Scientist: The target is a LysR-type helix-turn-helix domain-containing protein from Alphaproteobacteria, and the binder is an antibody Fv.

Target sequence: MLLMKRPIDWDDQRAFLAVLEEGSLSAAARRMGVAQPTMRARIEALERALDTTLFTRSVRGLVPTEQARALGDAARAMARASEAFVRSIGPAG

Starting design: VH: EVQLVQSGGGLVQPGRSLRLSCTASGFTFSDSAISWVRQAPGKGLEWVGFIRNKDDSYTTEYAASVKGRFTISRDDSKSIAYLQMNSLKTEDTAVYYCTRGTYFDPYWGQGTLVTVSS VL: DVVMTQSPLSLPVTPGEPASISCRSSQSLLHSNGNTMLDWYLQKPGQSPQLLIYLASERASGVPDRFSGSGSGTDFTLKISRVEAEDVGVYYCMQSLPGYTATFGPGTKVDIK

Predicted starting complex, target first:
């Protein structure tokens, strides 16, 4: 059986983390230097690729789903592990 | 430094109107929803309503106790949120707070006293 | 409206000892987004409220680890492992379920014995 994978690129991941950390599309867009519709499109593309909802609205603004919070934790953990890996193969000496 | 500076309170008679202002600085105002919360003297907190930013087309929601009498608006170019209070009742007497509406890091104004009394 | 209650309404404490505050909701605060939509605030004397705990158990930035939130469904607890003099004030729980008007509990006044 052939699985259809939707590519997730670095810009999508960066867009997701910006929204997660800023709590709004407009703030994330400004942080990333893109228009807000571009930010929204990247989040929607990521949601389609993962087949899950990442954010909901509440009286307190944009709230990440539990899956989004876990994804954010995993992405940060992977980034820290990547940095540790590079550091472990750094200067001999 | 994030600041929400409030103004416009005072003493008014029942049935009259008052407009409160909440002026923001130290952050990009247009990025945030703004909520209003009130606290009657010696009592607890009561959510009044909020206005979303342009991400959500500036939609508003209100507590049942004020719906139809209060209107929340904003002017992003001036970084000001407004609470228009019409048909005021004595039970509307409270300190009114505006607050920046992120779910993990809200910031609160200093509060403005409104007294509704004959 | 979702009704929130708190127990006790007044809580005298001794510095260095633990304290516990209960909050109950008239319906489950677990939303289909997977989160429990309950927050805790502290209002210190003469100050605006400050967020302590969001999503039932997450500490807000800068909040000491002596504060913890727990619970699910309709029953929630805020714990202070060792009360300090600066912890006096009124503690409120709040629900923010999407699609509902946000509501606060009546508050628990924490004060030094």
């Amino acid at each position: 059986m052939l699985l259809m994978k939707r590519p997730i690129d670095w810009d999508d991941q960066r867009a997701f983390l910006a929204v997660l950390e800023e709590g709004s599309l407009s703030a994330a867009a400004r942080r990333m230097g893109v228009a807000q519709p571009t930010m929204r499109a990247r989040i929607e593309a990521l949601e389609r690729a993962l087949d899950t909802t990442l954010f909901t609205r509440s009286v307190r603004g944009l709230v990440p789903t539990e899956q989004a919070r876990a994804l954010g934790d995993a992405a940060r953990a992977m980034a820290r592990a990547s940095e540790a890996f590079v550091r472990s193969i750094g200067p001999a000496g | 430094e994030v600041q929400l500076v409030q103004s416009g309170g005072g003493l008014v008679q029942p049935g009259r109107s008052l407009r409160l202002s909440c002026t923001a600085s130290g952050f990009t105002f247009s990025d945030s929803a703004i909520s209003w919360v009130r606290q009657a003297p010696g009592k607890g907190l009561e959510w009044v309503g909020f206005i979303r930013n342009k991400d959500d087309s500036y939609t508003t929601e209100y507590a049942a106790s004020v719906k139809g009498r209060f209107t929340i608006s904003r002017d992003d170019s001036k970084s000001i949120a407004y609470l228009q209070m019409n048909s005021l009742k004595t039970e509307d007497t409270a300190v009114y707070y505006c607050t920046r509406g992120t779910y993990f890091d809200p910031y609160w104004g200093q509060g403005t006293l409104v007294t509704v009394s004959s | 409206d979702v009704v929130m209650t708190q127990s006790p309404l007044s809580l005298p404490v001794t510095p260095g000892e633990p304290a516990s505050i209960s909050c109950r909701s008239s319906q489950s605060l677990l939303h289909s987004n997977g989160n429990t939509m309950l927050d805790w605030y502290l209002q210190k004397p003469g100050q605006s409220p400050q967020l302590l705990i969001y999503l039932a158990s997450e500490r807000a930035s800068g909040v000491p680890d002596r504060f913890s939130g727990s619970g699910s469904g309709t029953d929630f607890t805020l714990k202070i492992s060792r009360v300090e003099a600066e912890d006096v004030g009124v503690y409120y729980c709040m629900q923010s379920l999407p699609g509902y008007t946000a509501t606060f509990g009546p508050g628990t006044k924490v004060d030094i014995k």

Where does the antibody sit?

Colleague: Its site includes the helices and connecting loop from L20 to R40, two short strands joined by the S58–G61 loop, and the helix carrying E66 and R69. Numbering is sequential along each chain, and binder residues are marked VH or VL. All structures and outcomes here are computed predictions, so real binding may differ. Each step is compared with the best design so far, the parent sequence.

Scientist: What does VL N35Q do, in CDR-L1?

Colleague: The predicted effect is strongly negative. VL N35 hydrogen-bonds to the target's P64 backbone and to R69, whereas the variant cannot be placed on the target with confidence. Glutamine keeps the amide but is one carbon longer, so it may overshoot both partners.

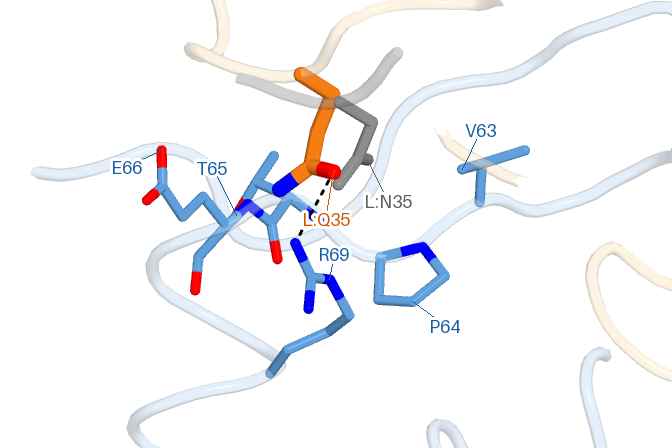
VL N35Q near target P64, E66 and R69, with the old side chain gray, the new one orange and target residues blue. In every panel, a dashed line is a polar contact in that particular model; the discussion ignores those that don't recur across predictions.

Scientist: And VH D56Y, in CDR-H2?

Colleague: That has a negative predicted effect. The aspartate lies against target R57 and forms a salt bridge with it, which a neutral tyrosine cannot do. Lost charge is a plausible cause, though the variant's placement is too uncertain to show what the ring does.

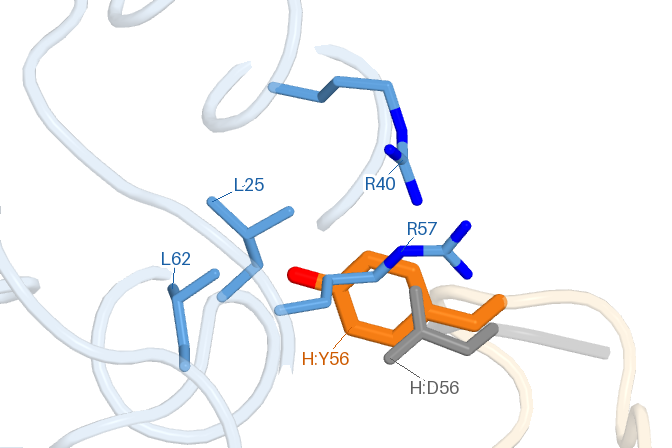
VH D56Y with target L25, R40, R57 and L62.

Scientist: How does VL D39P + VL P98R fare?

Colleague: The prediction is sharply negative, with no reliable arrangement of the complex. In the parent sequence, VL D39 forms a salt bridge with target R60, and VL P98 rests against R57. The pair removes an acid from one arginine and puts a positive charge near another. Either could hurt, as could proline's restriction of the backbone.

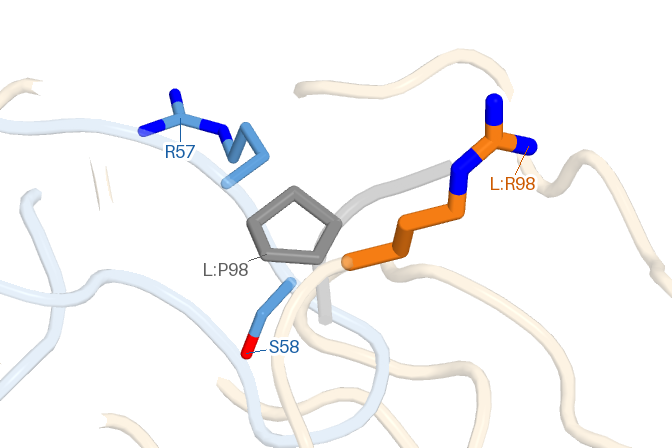
VL P98R, overlaid on the parent complex, with target R57 and S58.

Scientist: What about VH D56A?

Colleague: Negative, by the prediction. Alanine still touches target R57, but the salt bridge is gone. Neighboring VH D55 loses its hydrogen bonds to L25 and S26, although it gains a salt bridge with R40 and VH D31 gains a hydrogen bond to S26. Since both a small and a large neutral residue do worse, the charge probably matters.

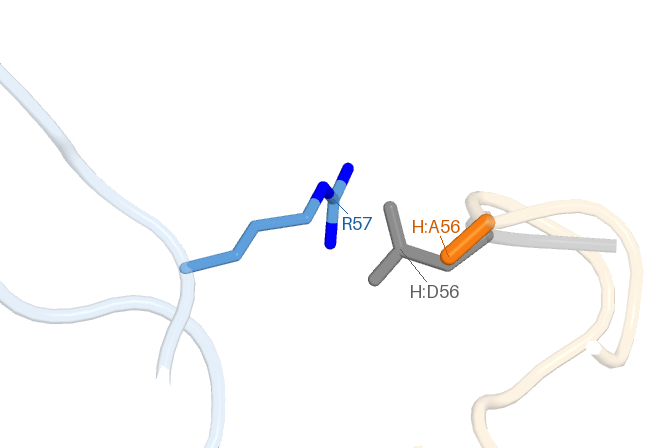
VH D56A beside target R57.

Scientist: What happens with VH D56K + VH Y103N?

Colleague: The predicted effect is large and negative. Lysine puts a like charge where aspartate paired with target R57. In CDR-H3, VH Y103 hydrogen-bonds to R60 through its backbone and covers V63 and P64, a nonpolar patch that asparagine would cover poorly. No dependable complex emerges, and the two contributions cannot be separated.

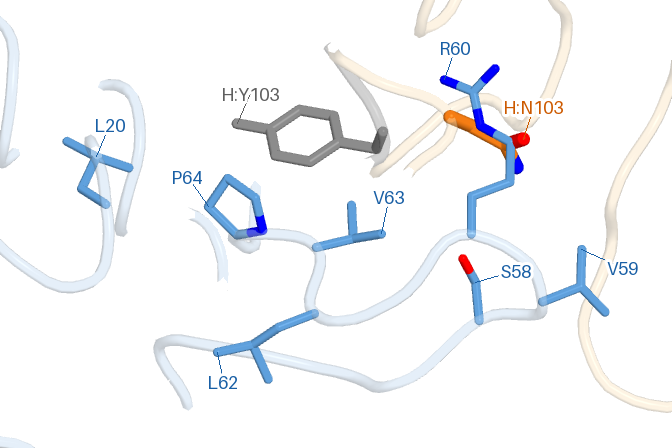
VH Y103N, overlaid on the parent complex, with target R60, L62, V63 and P64.

Scientist: How about VL S96A, in CDR-L3?

Colleague: The predicted effect is essentially neutral. Serine only grazes target S58, V59 and R60, and alanine does the same, so the hydroxyl seems to contribute little. The starting design remains the parent sequence.

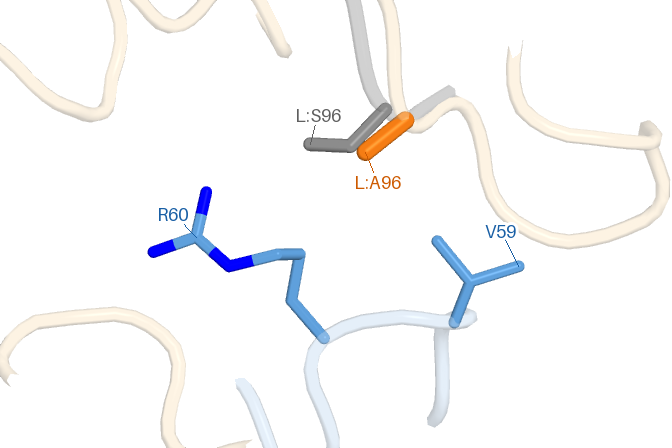
VL S96A beside target V59 and R60.

Scientist: And VL S96Y?

Colleague: Here the predicted effect is positive, and the change is kept. Tyrosine lies against target R60, and VL P98 gains contact with T56. An aromatic ring makes a good surface for an arginine side chain, and it apparently spans a gap that serine and alanine leave open.

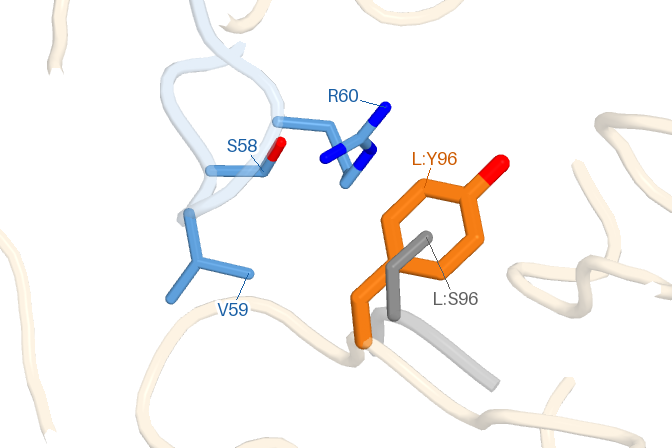
VL S96Y with target S58, V59 and R60.

Scientist: What comes of VH S30K + VH D55N?

Colleague: A strongly negative predicted effect, with the antibody's position left uncertain. VH S30 only brushes target S26 and R30, but VH D55 hydrogen-bonds to the L25 and S26 backbone, to Q36 and, through its own backbone, to R40. Asparagine swaps an acceptor oxygen for a donor group, which may upset that network. Lysine near R30 could also be responsible.

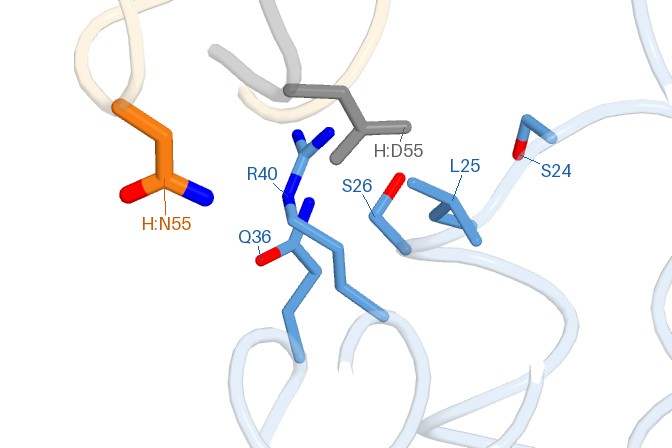
VH D55N, overlaid on the parent complex, with target L25, S26, Q36 and R40.

Scientist: What does VL M37L do, in CDR-L1?

Colleague: It comes out negative in the prediction. Methionine reaches target V63, while leucine makes no lasting contact. VL N35 gains contacts with T65 and E66, but VH Y103 loses its packing against R60 and VL P98 leaves T56. Both side chains are hydrophobic, so methionine's length and flexibility probably make the difference.

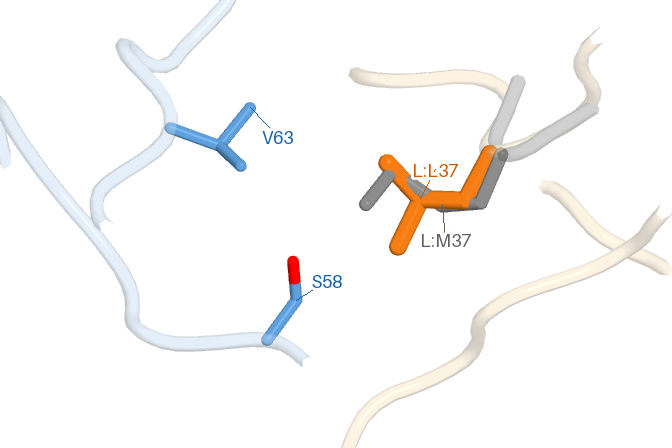
VL M37L with target S58 and V63.

Scientist: What about VH S32F + VH G101M?

Colleague: Their predicted effect is positive, and both enter the parent sequence. In CDR-H1, phenylalanine meets target S24, where serine had no stable contact. In CDR-H3, methionine settles against R60, which glycine hardly reached. VL E58 also gains packing against R69, while VH Y103 loses its packing against R60. Filling unused space probably helps, but neither change can be credited alone.

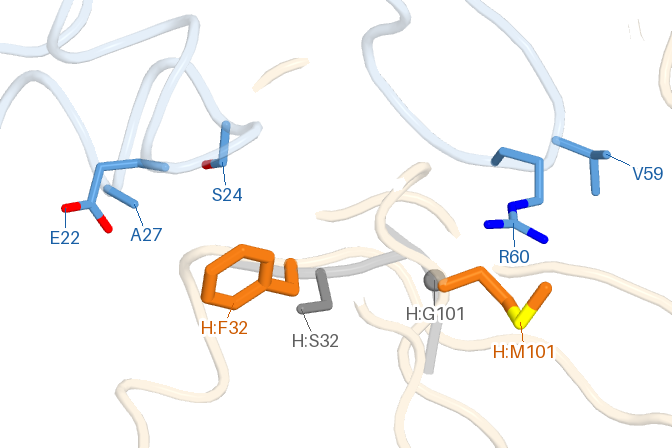
VH S32F and VH G101M with target S24, A27, V59 and R60.

Scientist: How does VH D31I + VL P98E turn out?

Colleague: The prediction is heavily negative and gives no trustworthy placement. VH D31 forms a salt bridge with target R30, touches S26 and A27, and hydrogen-bonds to S24 through its backbone. Isoleucine cannot keep the salt bridge. Glutamate replaces a proline that rests on T56 and may brace CDR-L3, so either loss could explain the result.

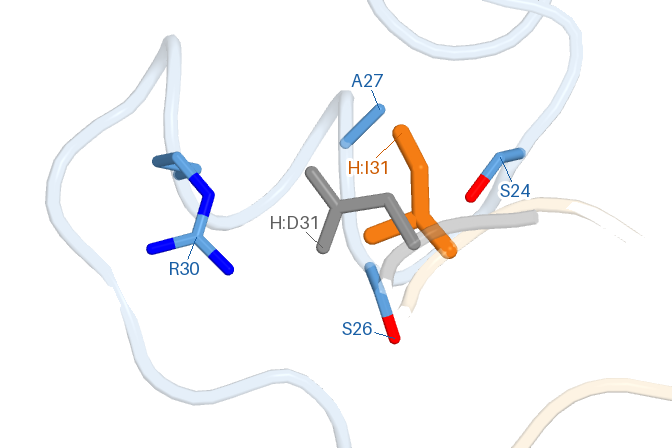
VH D31I, overlaid on the parent complex, with target S24, S26, A27 and R30.

Scientist: And VH T102R + VH Y103W, in CDR-H3?

Colleague: The pair has a positive predicted effect and is carried forward. Threonine hydrogen-bonded to target R60 through its backbone, whereas arginine lies against G23. Tryptophan keeps tyrosine's contacts with R60, V63 and P64, adds L20, L62 and R69, and hydrogen-bonds to the L20 backbone. VL Y41 loses its hydrogen bond to R60, and VL E58 its packing against R69. The larger ring seems to suit this nonpolar patch, though its share of the gain is not isolated.

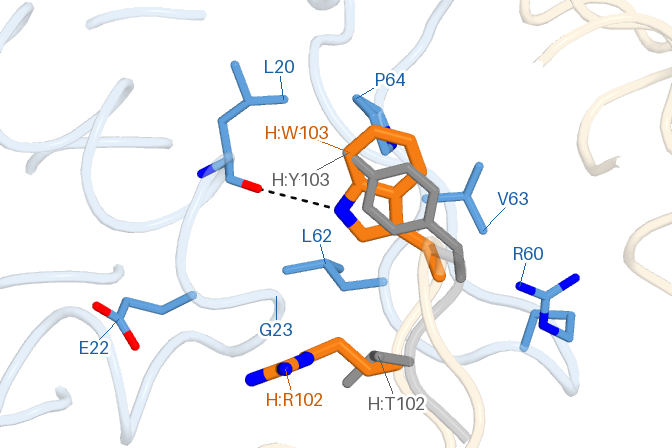
VH T102R and VH Y103W with target L20, G23, R60, L62, V63 and P64.

Scientist: What does VH R52K + VL P98Y give?

Colleague: A large negative predicted effect. Neither residue at VH 52 holds a contact with the target, and tyrosine loses proline's contact with T56, which VL H31 picks up. VH D55 also loses hydrogen bonds to L25 and R40. Perhaps VH R52 supports CDR-H2, or the proline shapes CDR-L3. Every replacement of VL P98 so far comes with a second change, so its own role stays uncertain.

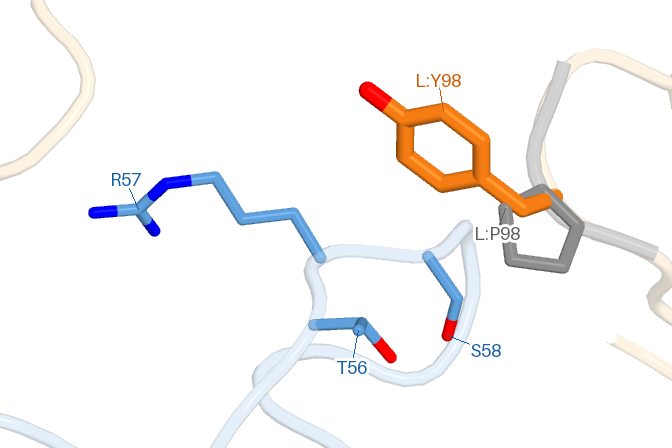
VL P98Y with target T56, R57 and S58.

Scientist: How about VH D105S, in CDR-H3?

Colleague: The predicted effect is negative. Aspartate only skims target R60, and serine has no persistent contact. Nearby, VH R102 trades G23 for hydrogen bonds to the E21 and E22 backbone, and VH W103 loses both its packing and its hydrogen bond with L20. The aspartate may therefore act indirectly, by positioning the loop.

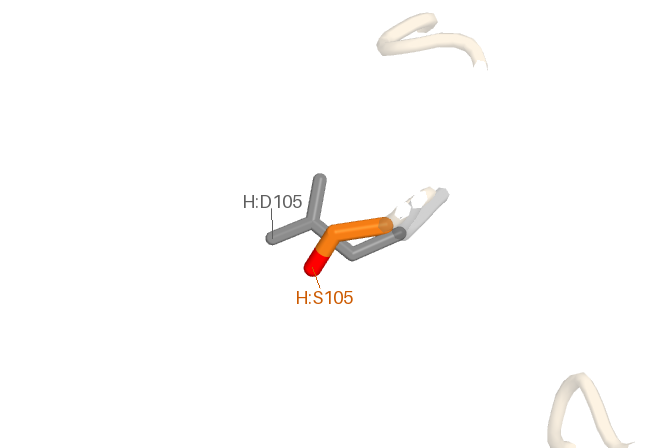
Close-up of VH D105S, with no target residue near enough to be drawn.

Scientist: And VH P106S?

Colleague: Positive in the prediction, so it joins the parent sequence. Proline sits against target R60, while serine scarcely reaches it. VH F32 gains A27, VH R102 trades G23 for a hydrogen bond to the E22 backbone, and the VH D105 backbone bonds to R60. VH W103 gives up its R69 contact and a hydrogen bond to R60. These mixed shifts do not clearly explain the gain, though a freer backbone may let CDR-H3 settle better.

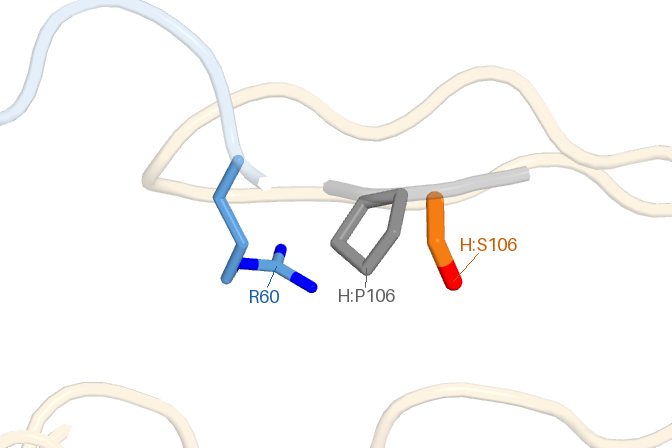
VH P106S beside target R60.

Scientist: What does VH R102D do?

Colleague: Its predicted effect is negative. Both residues hydrogen-bond to target R60 through their backbone, but only arginine also bonds to the E22 backbone. Aspartate is shorter, cannot donate that bond, and may be repelled by E21 and E22.

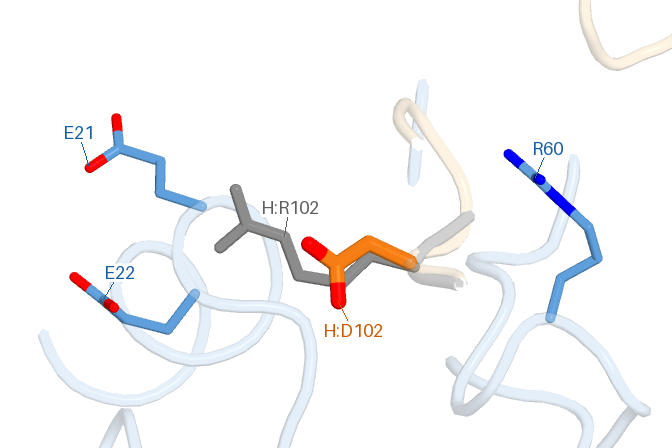
VH R102D with target E21, E22 and R60.

Scientist: Which design is best overall?

Colleague: The one carrying VH S32F + VH G101M + VH T102R + VH Y103W + VH P106S + VL S96Y. It is predicted to be far better than the start, with a confidently modelled interface.

Final design: VH: EVQLVQSGGGLVQPGRSLRLSCTASGFTFSDFAISWVRQAPGKGLEWVGFIRNKDDSYTTEYAASVKGRFTISRDDSKSIAYLQMNSLKTEDTAVYYCTRMRWFDSYWGQGTLVTVSS VL: DVVMTQSPLSLPVTPGEPASISCRSSQSLLHSNGNTMLDWYLQKPGQSPQLLIYLASERASGVPDRFSGSGSGTDFTLKISRVEAEDVGVYYCMQYLPGYTATFGPGTKVDIK

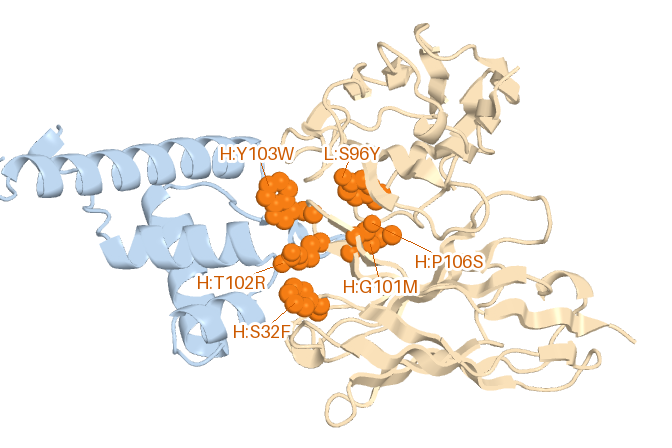
The whole final complex, with the target pale blue, the binder pale orange and side chains that differ from the start as orange spheres.

Scientist: So what does this target want from a binder?

Colleague: The predictions favor surrounding target R60, with an acid at VL 39, a hydrogen bond from VL Y41, packing from VL Y96 and VH M101, and backbone hydrogen bonds from CDR-H3. Target V59 lies against VH W47, VH F50 and VL Y96. The nonpolar patch of L20, L62, V63 and P64 suits a large aromatic at VH 103, with flexible VL M37 alongside, and VH F32 covers S24 and A27.

Around that core, the favored design has acids at VH 31, VH 56 and VL 58, facing target R30, R57 and R69. Short polar side chains, VH D55 and VL N35, bond to the target's backbone, and a long donor at VH 102 reaches the E22 backbone. In CDR-H3, aspartate at VH 105 and serine at VH 106 are preferred despite little side-chain contact.

The predictions argue against removing the acid at VH 56, adding one at VH 102, lengthening VL N35 or putting leucine at VL 37. Replacing VH D31, VH R52, VH D55, VL D39 or VL P98 also looks risky, though that evidence comes only from paired changes.